Designing a minibinder against ZipA

A tryptophan lies among the arginines and small hydrophobic patches of a mostly helical site on the target, cell division protein ZipA from Pseudomonadota. The sequence shown may cover only one domain.

Target sequence: MRRWPLQRNDGGMTEKPTLHMFCGKIASGKSTLARDLAVAESAILIAEDDWLKALFADQMATIPDYVRCSAKLRGMMGRHVADLLNGGVSVFLDFPANTVDMRRWMRGILDETGAAHVLHVLELSDAVLLARLKERNTAGEHPFAVTEEQFHRISRHYAPPSPDEGFTIERHDSR

Starting binder, 81 residues: MKLTAEEAREKFEKLKKQAHELIDEKKKDPSLRNDPGVFSLIDQLETLMDFIEDALDDENRELAEELYDDAEEVIKKLEAQ

Structure prediction before any mutation:
């Protein structure tokens, strides 16, 4: 087992690191919550969108491009997250844990490392989410306008976690 | 391509069976299973199959055929591993 070369000065904790995962539909506030919690705990935040943009923004024009780029990122990221956890570092993983397959991938990281975990679930009604998207589109603060039809296509793949999956769940207010 | 909806669905089911068998075969070898490149090809193939199914459910056969061709390319790459 490889030892971490530097000690963290975050209060001297030696307990198991925690993997924080996030489940929530588009516009649910998942990325904001992940960032806020990571800052509050002085922990590592790994955001899929930031990495995809930094590595592949010029290569994601089509669905197959996105599939290829995101798969490459996931192929490396699982090992990187496992290494951080094995090094005693808690991770806030802002990758969408919205499908059974994605949560199974994250379960693989937990099984390999023995890390503690929390699956944060943000459940908001479609009506609230659509209203938020309309507001975001009107404000012009986001580069992507998402139509109601696109929202439903994206949400088609959303599968809320079931008890059978065995995650320790922390639910956040529907507001 | 001018497949009927039924023919396109049957073609997809054959692809899905082929893909699952290939993925299972590669996962039996721990050195391949833990290889980031092999993981990426497996993830691509699984994701493409979801998109093909969505395209077929939406009756967008043109998109389904394009994604099917992409999936066959990934299969060839994975076979070469």
């Amino acid at each position: 087992m490889r030892r971490w070369p530097l000690q963290r000065n975050d209060g001297g904790m030696t307990e198991k690191p925690t993997l924080h995962m996030f489940c929530g539909k588009i516009a649910s506030g998942k990325s904001t919550l992940a960032r806020d919690l990571a800052v509050a705990e002085s922990a590592i935040l790994i955001a899929e969108d930031d990495w995809l943009k930094a590595l592949f923004a010029d290569q994601m024009a089509t669905i197959p491009d996105y599939v290829r780029c995101s798969a490459k990122l996931r192929g490396m990221m699982g090992r990187h997250v496992a290494d951080l956890l094995n090094g005693g570092v808690s991770v806030f993983l802002d990758f969408p844990a919205n499908t059974v397959d994605m949560r199974r991938w994250m379960r693989g990281i937990l099984d390999e490392t023995g890390a503690a975990h929390v699956l944060h679930v943000l459940e908001l009604s479609d009506a609230v989410l659509l209203a938020r998207l309309k507001e975001r589109n009107t404000a012009g603060e986001h580069p992507f306008a998402v139509t109601e039809e696109q929202f439903h296509r994206i949400s088609r793949h959303y599968a809320p976690p079931s008890p059978d999956e065995g995650f320790t769940i922390e639910r956040h207010d529907s507001r | 391509m001018k497949l009927t909806a039924e023919e396109a669905r049957e073609k997809f089911e054959k692809l899905k069976k082929q893909a699952h068998e290939l993925i299972d075969e590669k996962k039996k070898d721990p050195s391949l299973r833990n290889d980031p490149g092999v993981f990426s090809l497996i993830d691509q193939l699984e994701t493409l199959m979801d998109f093909i199914e969505d395209a077929l459910d939406d009756e967008n056969r043109e998109l389904a055929e394009e994604l099917y061709d992409d999936a066959e390319e990934v299969i060839k790459k994975l076979e070469a591993q």

Nothing here is measured: structures and outcomes are all computed predictions. The starting binder meets the target through its third and fourth helices. Each trial makes one or more changes to the best binder so far, called the incumbent, and is compared with it.

How does Ser40Leu rate as a change to the binder?

Result: Harmful to binding, the prediction says. Ser40, in the third helix, rests against target Ala71 and hydrogen-bonds to the backbone of target Lys72. Leucine lacks the hydroxyl and needs more room, which may not suit this starting arrangement, but the variant cannot be placed reliably. Serine stays.

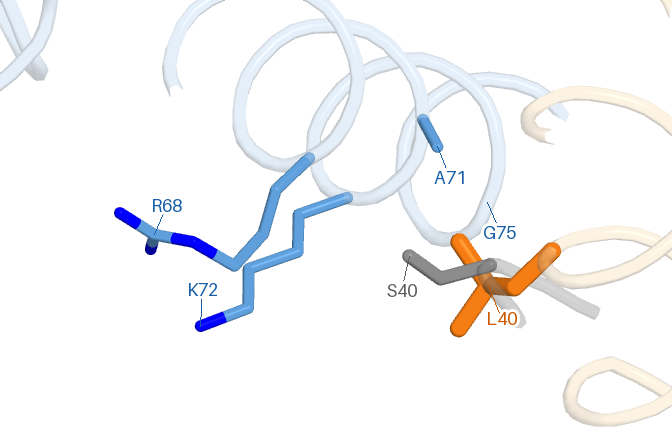
Ser40Leu beside target Arg68, Ala71, Lys72 and Gly75, with the old side chain gray, the new one orange and target residues blue. The close-ups each come from a single predicted structure, whose polar contacts are dashed; the text goes by what most predictions agree on, which may be fewer bonds.

Do Asp43Asn, Phe51Tyr and Asp58Lys together favour binding or disfavour it?

Result: They are predicted to disfavour it strongly. In the incumbent, Asp43 forms a salt bridge with target Arg74, Phe51 covers target Ile63 and Val67, and Asp58 grazes target Arg153 and Arg156. Making the binder more positive opposite these arginines plausibly hurts, although no trustworthy pose emerges and no single change can be blamed. None is kept.

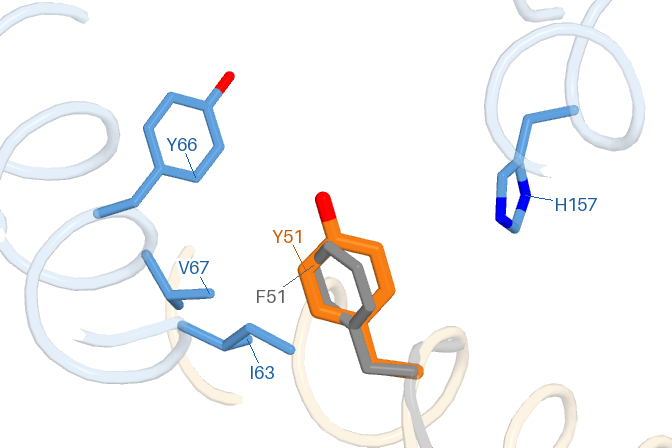
Phe51Tyr overlaid on the earlier pose, with target Ile63, Tyr66, Val67 and His157.

Where does Phe51Tyr alone stand relative to the incumbent?

Result: About level in predicted binding. Tyrosine covers target Ile63 and Val67 as phenylalanine does, and binder Asp54 now rests against target His157. The added hydroxyl seems tolerated, which points to the other changes as the source of the previous loss. Phe51 remains.

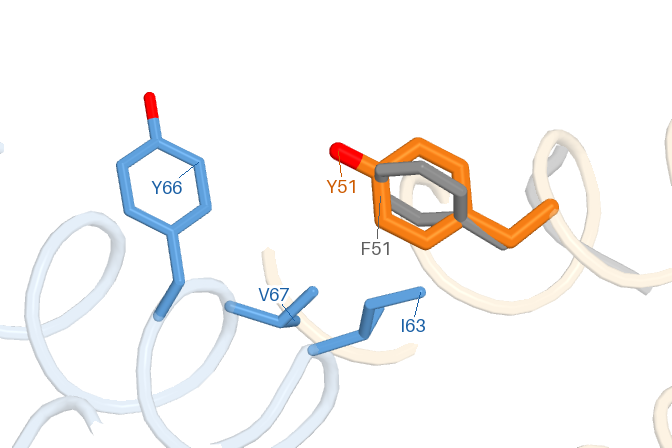
Phe51Tyr with target Ile63, Tyr66 and Val67.

Does a variant with Phe39Val, Ser40Glu and Asp50Ser bind more tightly than the incumbent?

Result: No, predicted binding is far weaker. The incumbent's Phe39 lies against target Arg74, Gly75 and Trp105, with Ser40 beside target Ala71, while Asp50 has no steady partner. Shrinking the ring and putting a longer, charged residue next door may spoil the fit, but without a dependable pose the cause stays open. All are dropped.

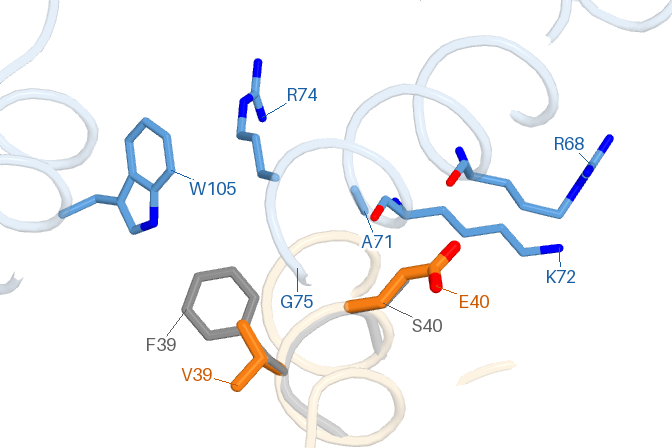
Ser40Glu and Phe39Val overlaid on the earlier pose, with target Ala71, Lys72, Arg74 and Trp105.

Should Phe39Asp, Gln44Leu and Phe51Leu together be considered a downgrade?

Result: Yes, a large predicted downgrade. The binder loses its rings against target Trp105 and Ile63, as well as the glutamine lying along target Val67, Arg68 and Ala71. Lost aromatic surface could matter, but the variant's position is too uncertain to tell. The starting design continues.

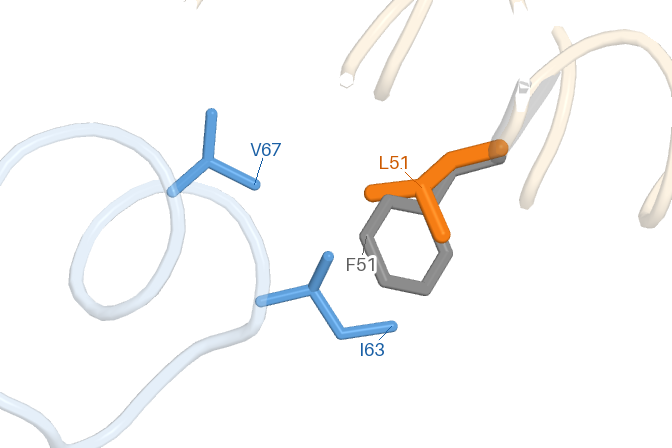
Phe51Leu overlaid on the earlier pose, with target Ile63 and Val67.

How do Ile42Val, Asp57Glu and Asp70Met rate as a set?

Result: Highly beneficial to predicted binding. In the fourth helix, Asp70 touches only target Pro64, whereas methionine extends across Pro64, Val67 and Arg68. A flexible, nonpolar chain probably suits that patch better than a carboxylate. The longer Glu57 reaches target Arg156, where Asp57 has no steady contact. Neither residue at binder position 42 engages the target, and Ser40 eases away from target Ala71. Credit cannot be divided, and all three changes enter the new incumbent.

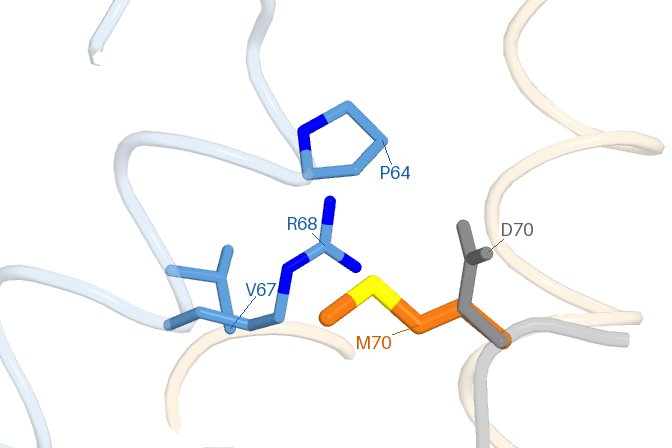
Asp70Met with target Pro64, Val67 and Arg68.

Does Lys27Tyr favour binding or disfavour it?

Result: It strongly disfavours modelled binding. Lys27, in the first helix, has no lasting contact, while tyrosine meets target Asp101. Binder Glu53 gains a salt bridge to target Arg156, but binder Arg33 approaches the like-charged target Arg104, and packing on target Ala71, Arg74 and Gly75 is lost. These costs may outweigh the gains. Lys27 stays.

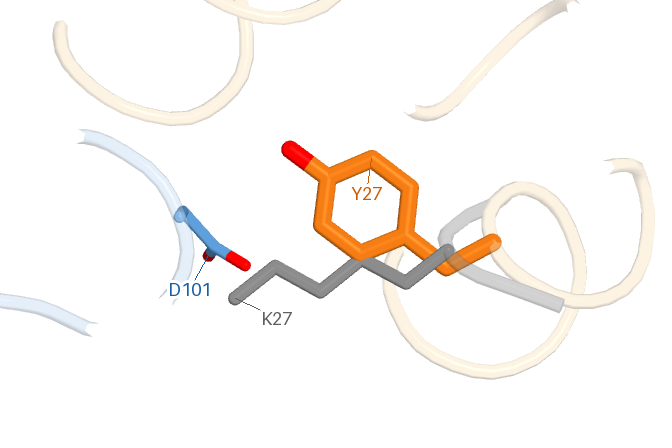
Lys27Tyr with target Asp101, the old binder overlaid on the new pose.

Where does Ser40Ala stand against the incumbent?

Result: Far behind in predicted binding. Serine now only brushes target Ala71 and Lys72, and alanine is similarly loose against Ala71 and Gly75. Binder Phe39 loses target Gly75, and binder Asp43 loses target Ala71. Alanine removes the hydroxyl without adding packing, though these contacts hardly explain so large a drop. It is discarded.

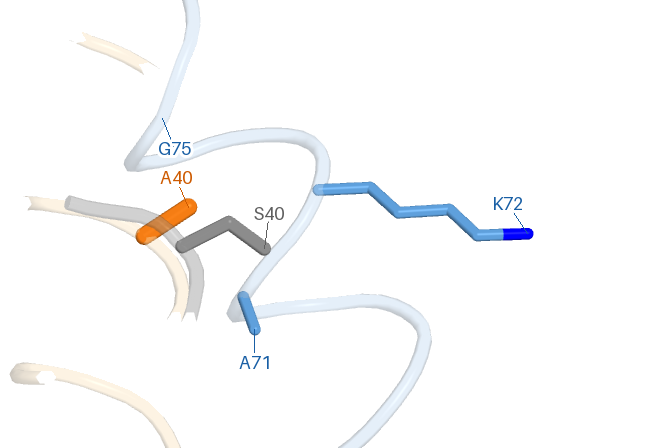
Ser40Ala with target Ala71, Lys72 and Gly75.

Does Ser40Leu, made on the present incumbent, give tighter binding?

Result: Yes, binding is predicted to be tighter. The pose shifts, and in place of serine's glancing contacts, leucine nestles against target Arg74, Met102 and Trp105, whose nonpolar surfaces plausibly suit it. Binder Lys27 gains a salt bridge to target Asp101, and binder Pro36 meets target Trp105 and Gly108. Meanwhile Phe39 leaves target Arg74 and Gly75, and Asp43 leaves target Ala71. The same change hurts the starting design, so its value appears to depend on the changes adopted since. Leu40 is carried forward.

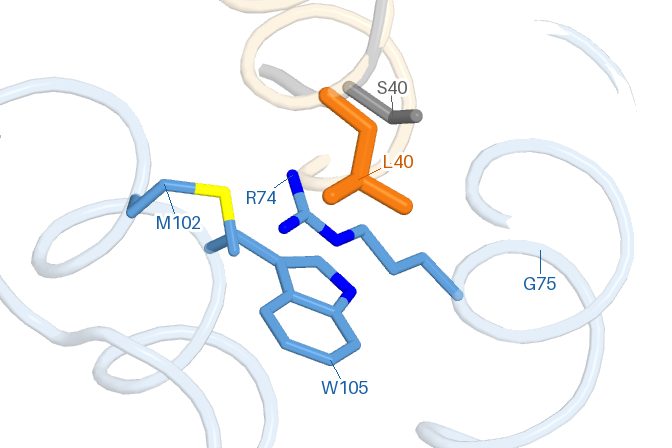
Ser40Leu with target Arg74, Gly75, Met102 and Trp105, the old binder overlaid on the new pose.

Is the variant with Phe39Ala, Asp50Phe and Asp54Ile a downgrade?

Result: No, essentially a lateral move in the prediction. Ala39 keeps target Arg104 and Trp105 but loses Asp101. Asp50 gives up a salt bridge to target Arg156 and a hydrogen bond to His157, while its replacement lies against target Arg153, Ile154 and His157. Ile54 still touches target Arg153 but cannot form aspartate's salt bridges. New nonpolar contact may offset the lost charge pairing. The incumbent stands.

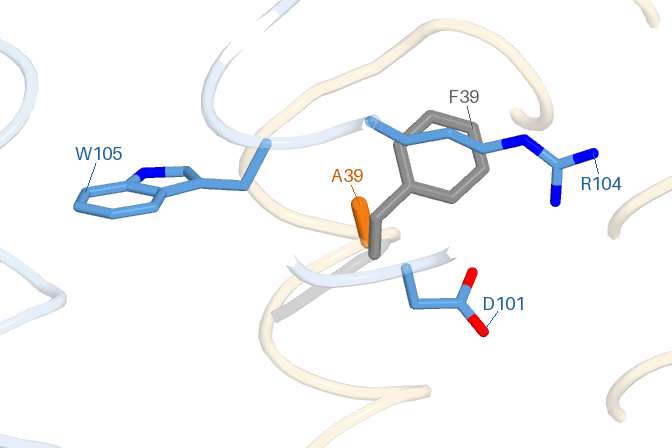
Phe39Ala with target Asp101, Arg104 and Trp105.

How do Gln44Glu, Leu48Tyr and Asp50Phe rate together?

Result: Very harmful, as computed. Glu44 settles on target Ala71, which glutamine only skims, Tyr48 keeps leucine's contact with target Val67, and Phe50 again trades polar bonds for packing. Elsewhere, packing on target Gly108 and Met102 disappears, as does the bridge from binder Asp54 to target Arg156. Since Phe50 also occurs in a neutral variant, suspicion leans toward the other changes. None is adopted.

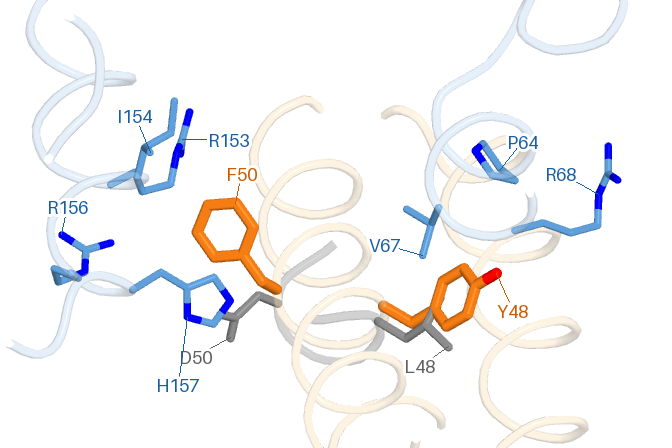
Asp50Phe and Leu48Tyr with target Val67, Arg153, Ile154, Arg156 and His157.

Does Leu48Tyr by itself favour binding or disfavour it?

Result: It is expected to disfavour it heavily. Tyrosine reaches target Pro64 as well as Val67, but the pose shifts. Contacts form with target Tyr66 and Ile63, while binder Pro36 parts from target Trp105 and Gly108. The bulkier ring seems to pry the other end of the third helix away. Leu48 is retained.

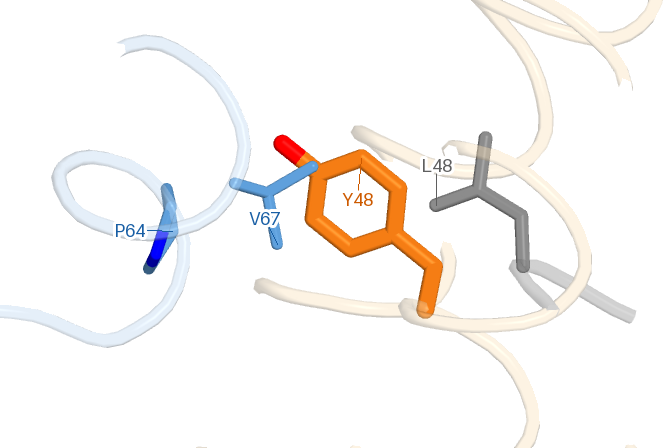
Leu48Tyr with target Pro64 and Val67.

Where does the combination of Phe39Ala, Asp50Phe and Met70Gly stand?

Result: Roughly level with the incumbent in modelled binding. Ala39 retains target Asp101, Arg104 and Trp105, and Phe50 swaps polar bonds for contact with target Arg153 and Ile154. Glycine abandons methionine's patch on target Pro64, Val67 and Arg68. The contacts do not explain why that loss leaves no net cost, though the other changes may compensate. The incumbent is unchanged.

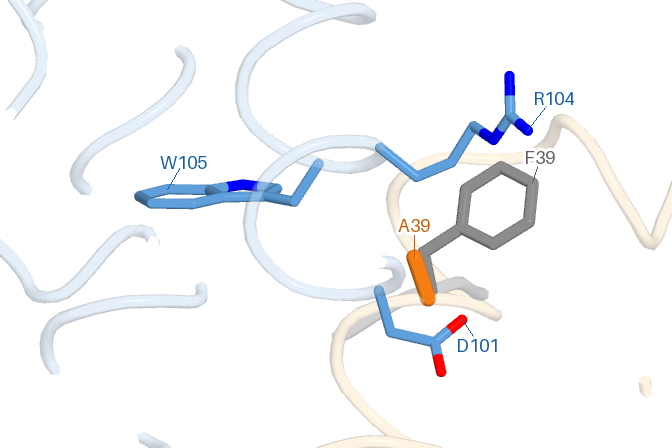
Phe39Ala beside target Asp101, Arg104 and Trp105.

Do Phe39Arg, Glu57Tyr and Glu66Val make the binder hold more tightly?

Result: No, computed binding is much weaker. Arginine replaces a ring lying against the positive target Arg104, tyrosine removes Glu57's salt bridge to target Arg153, and valine shortens a side chain touching target Pro64. Poorer charge matching is a reasonable guess, but no reliable pose supports it. The changes are set aside.

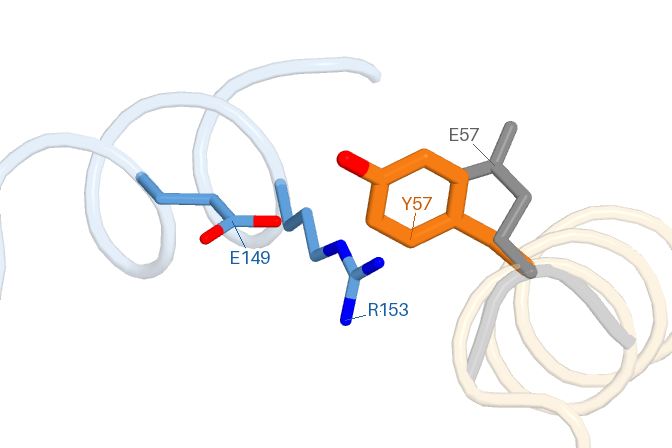
Glu57Tyr overlaid on the earlier pose, with target Glu149 and Arg153.

Should Phe39Thr, Thr47Leu and Glu66Met count as a downgrade?

Result: Yes, a steep one by prediction. Thr39 keeps target Arg104 and Trp105 but not Asp101, Leu47 loses threonine's faint touch on target His157, and Met66 stays on target Pro64. Binder Arg33 meets target Arg104, while binder Pro36 again leaves target Trp105 and Gly108. That separation may contribute, but it cannot be traced to one change. None is kept.

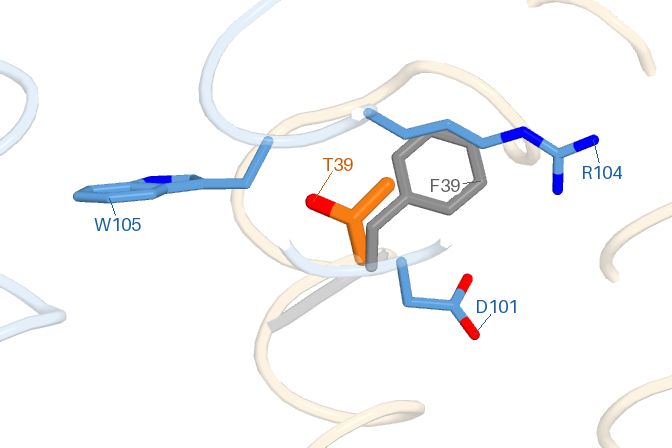
Phe39Thr with target Asp101, Arg104 and Trp105.

How does Asp43Asn rate on its own?

Result: Harmful to expected binding. Asparagine preserves aspartate's hydrogen bond to target Thr99 and its contact with Met102, but loses the salt bridge to target Arg74. Binder Asp54 also loses its bridge to target Arg156. Because the two side chains are so alike in shape, the missing charge is the likely cause. Asp43 stays.

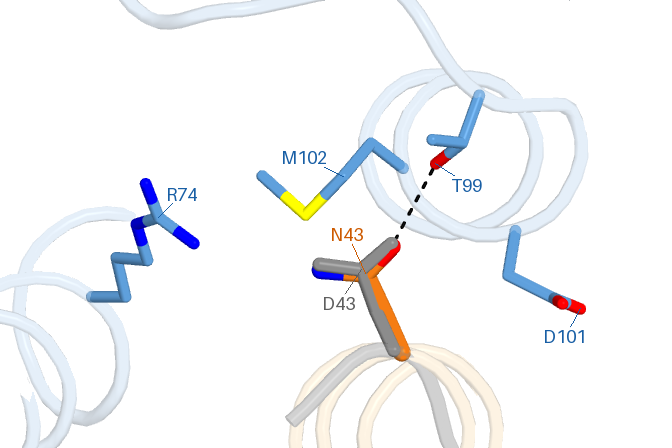
Asp43Asn with target Arg74, Thr99, Asp101 and Met102.

The best design overall carries Ser40Leu, Ile42Val, Asp57Glu and Asp70Met. It is predicted to bind far better than the start, with a confidently modelled interface.

Final binder: MKLTAEEAREKFEKLKKQAHELIDEKKKDPSLRNDPGVFLLVDQLETLMDFIEDALEDENRELAEELYDMAEEVIKKLEAQ

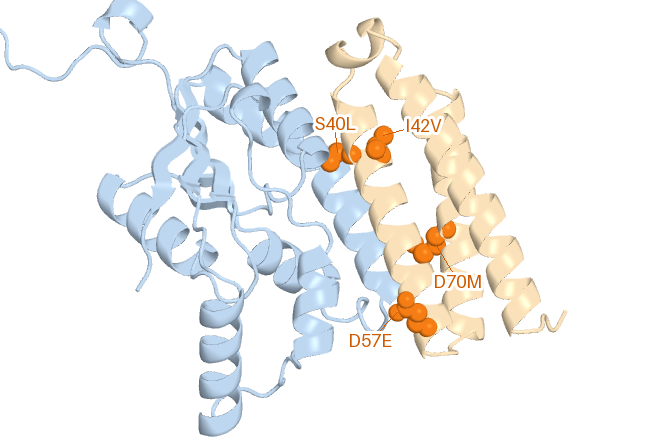
The whole final complex, with the target pale blue, the binder pale orange and side chains that differ from the start as orange spheres.

What does this target want from a binder?

The predictions favour a third helix that combines acidic and nonpolar side chains. Binder position 43 prefers a negative charge facing target Arg74. Binder Asp50, Asp54, Glu57 and Asp58 pair with target Arg153 or Arg156, although hydrophobic residues at 50 and 54 are tolerated in combination. Leucine at 40 suits target Met102 and Trp105, but only once the changes at 42, 57 and 70 are present. Nearby, binder Pro36 and Phe39 also meet that tryptophan, and Lys27 pairs with target Asp101. Around target Ile63, Pro64 and Val67, the favoured design offers Leu48, an aromatic ring at 51 and Met70, though the methionine is not shown to be essential.

The predictions argue against tyrosine at binder positions 27 and 48, alanine at 40 and asparagine at 43. Alanine at 39 appears tolerable, while valine, threonine, aspartate and arginine there occur only in much poorer combinations, so their own effects remain unknown. A new local contact is best judged alongside what it does to the rest of the pose.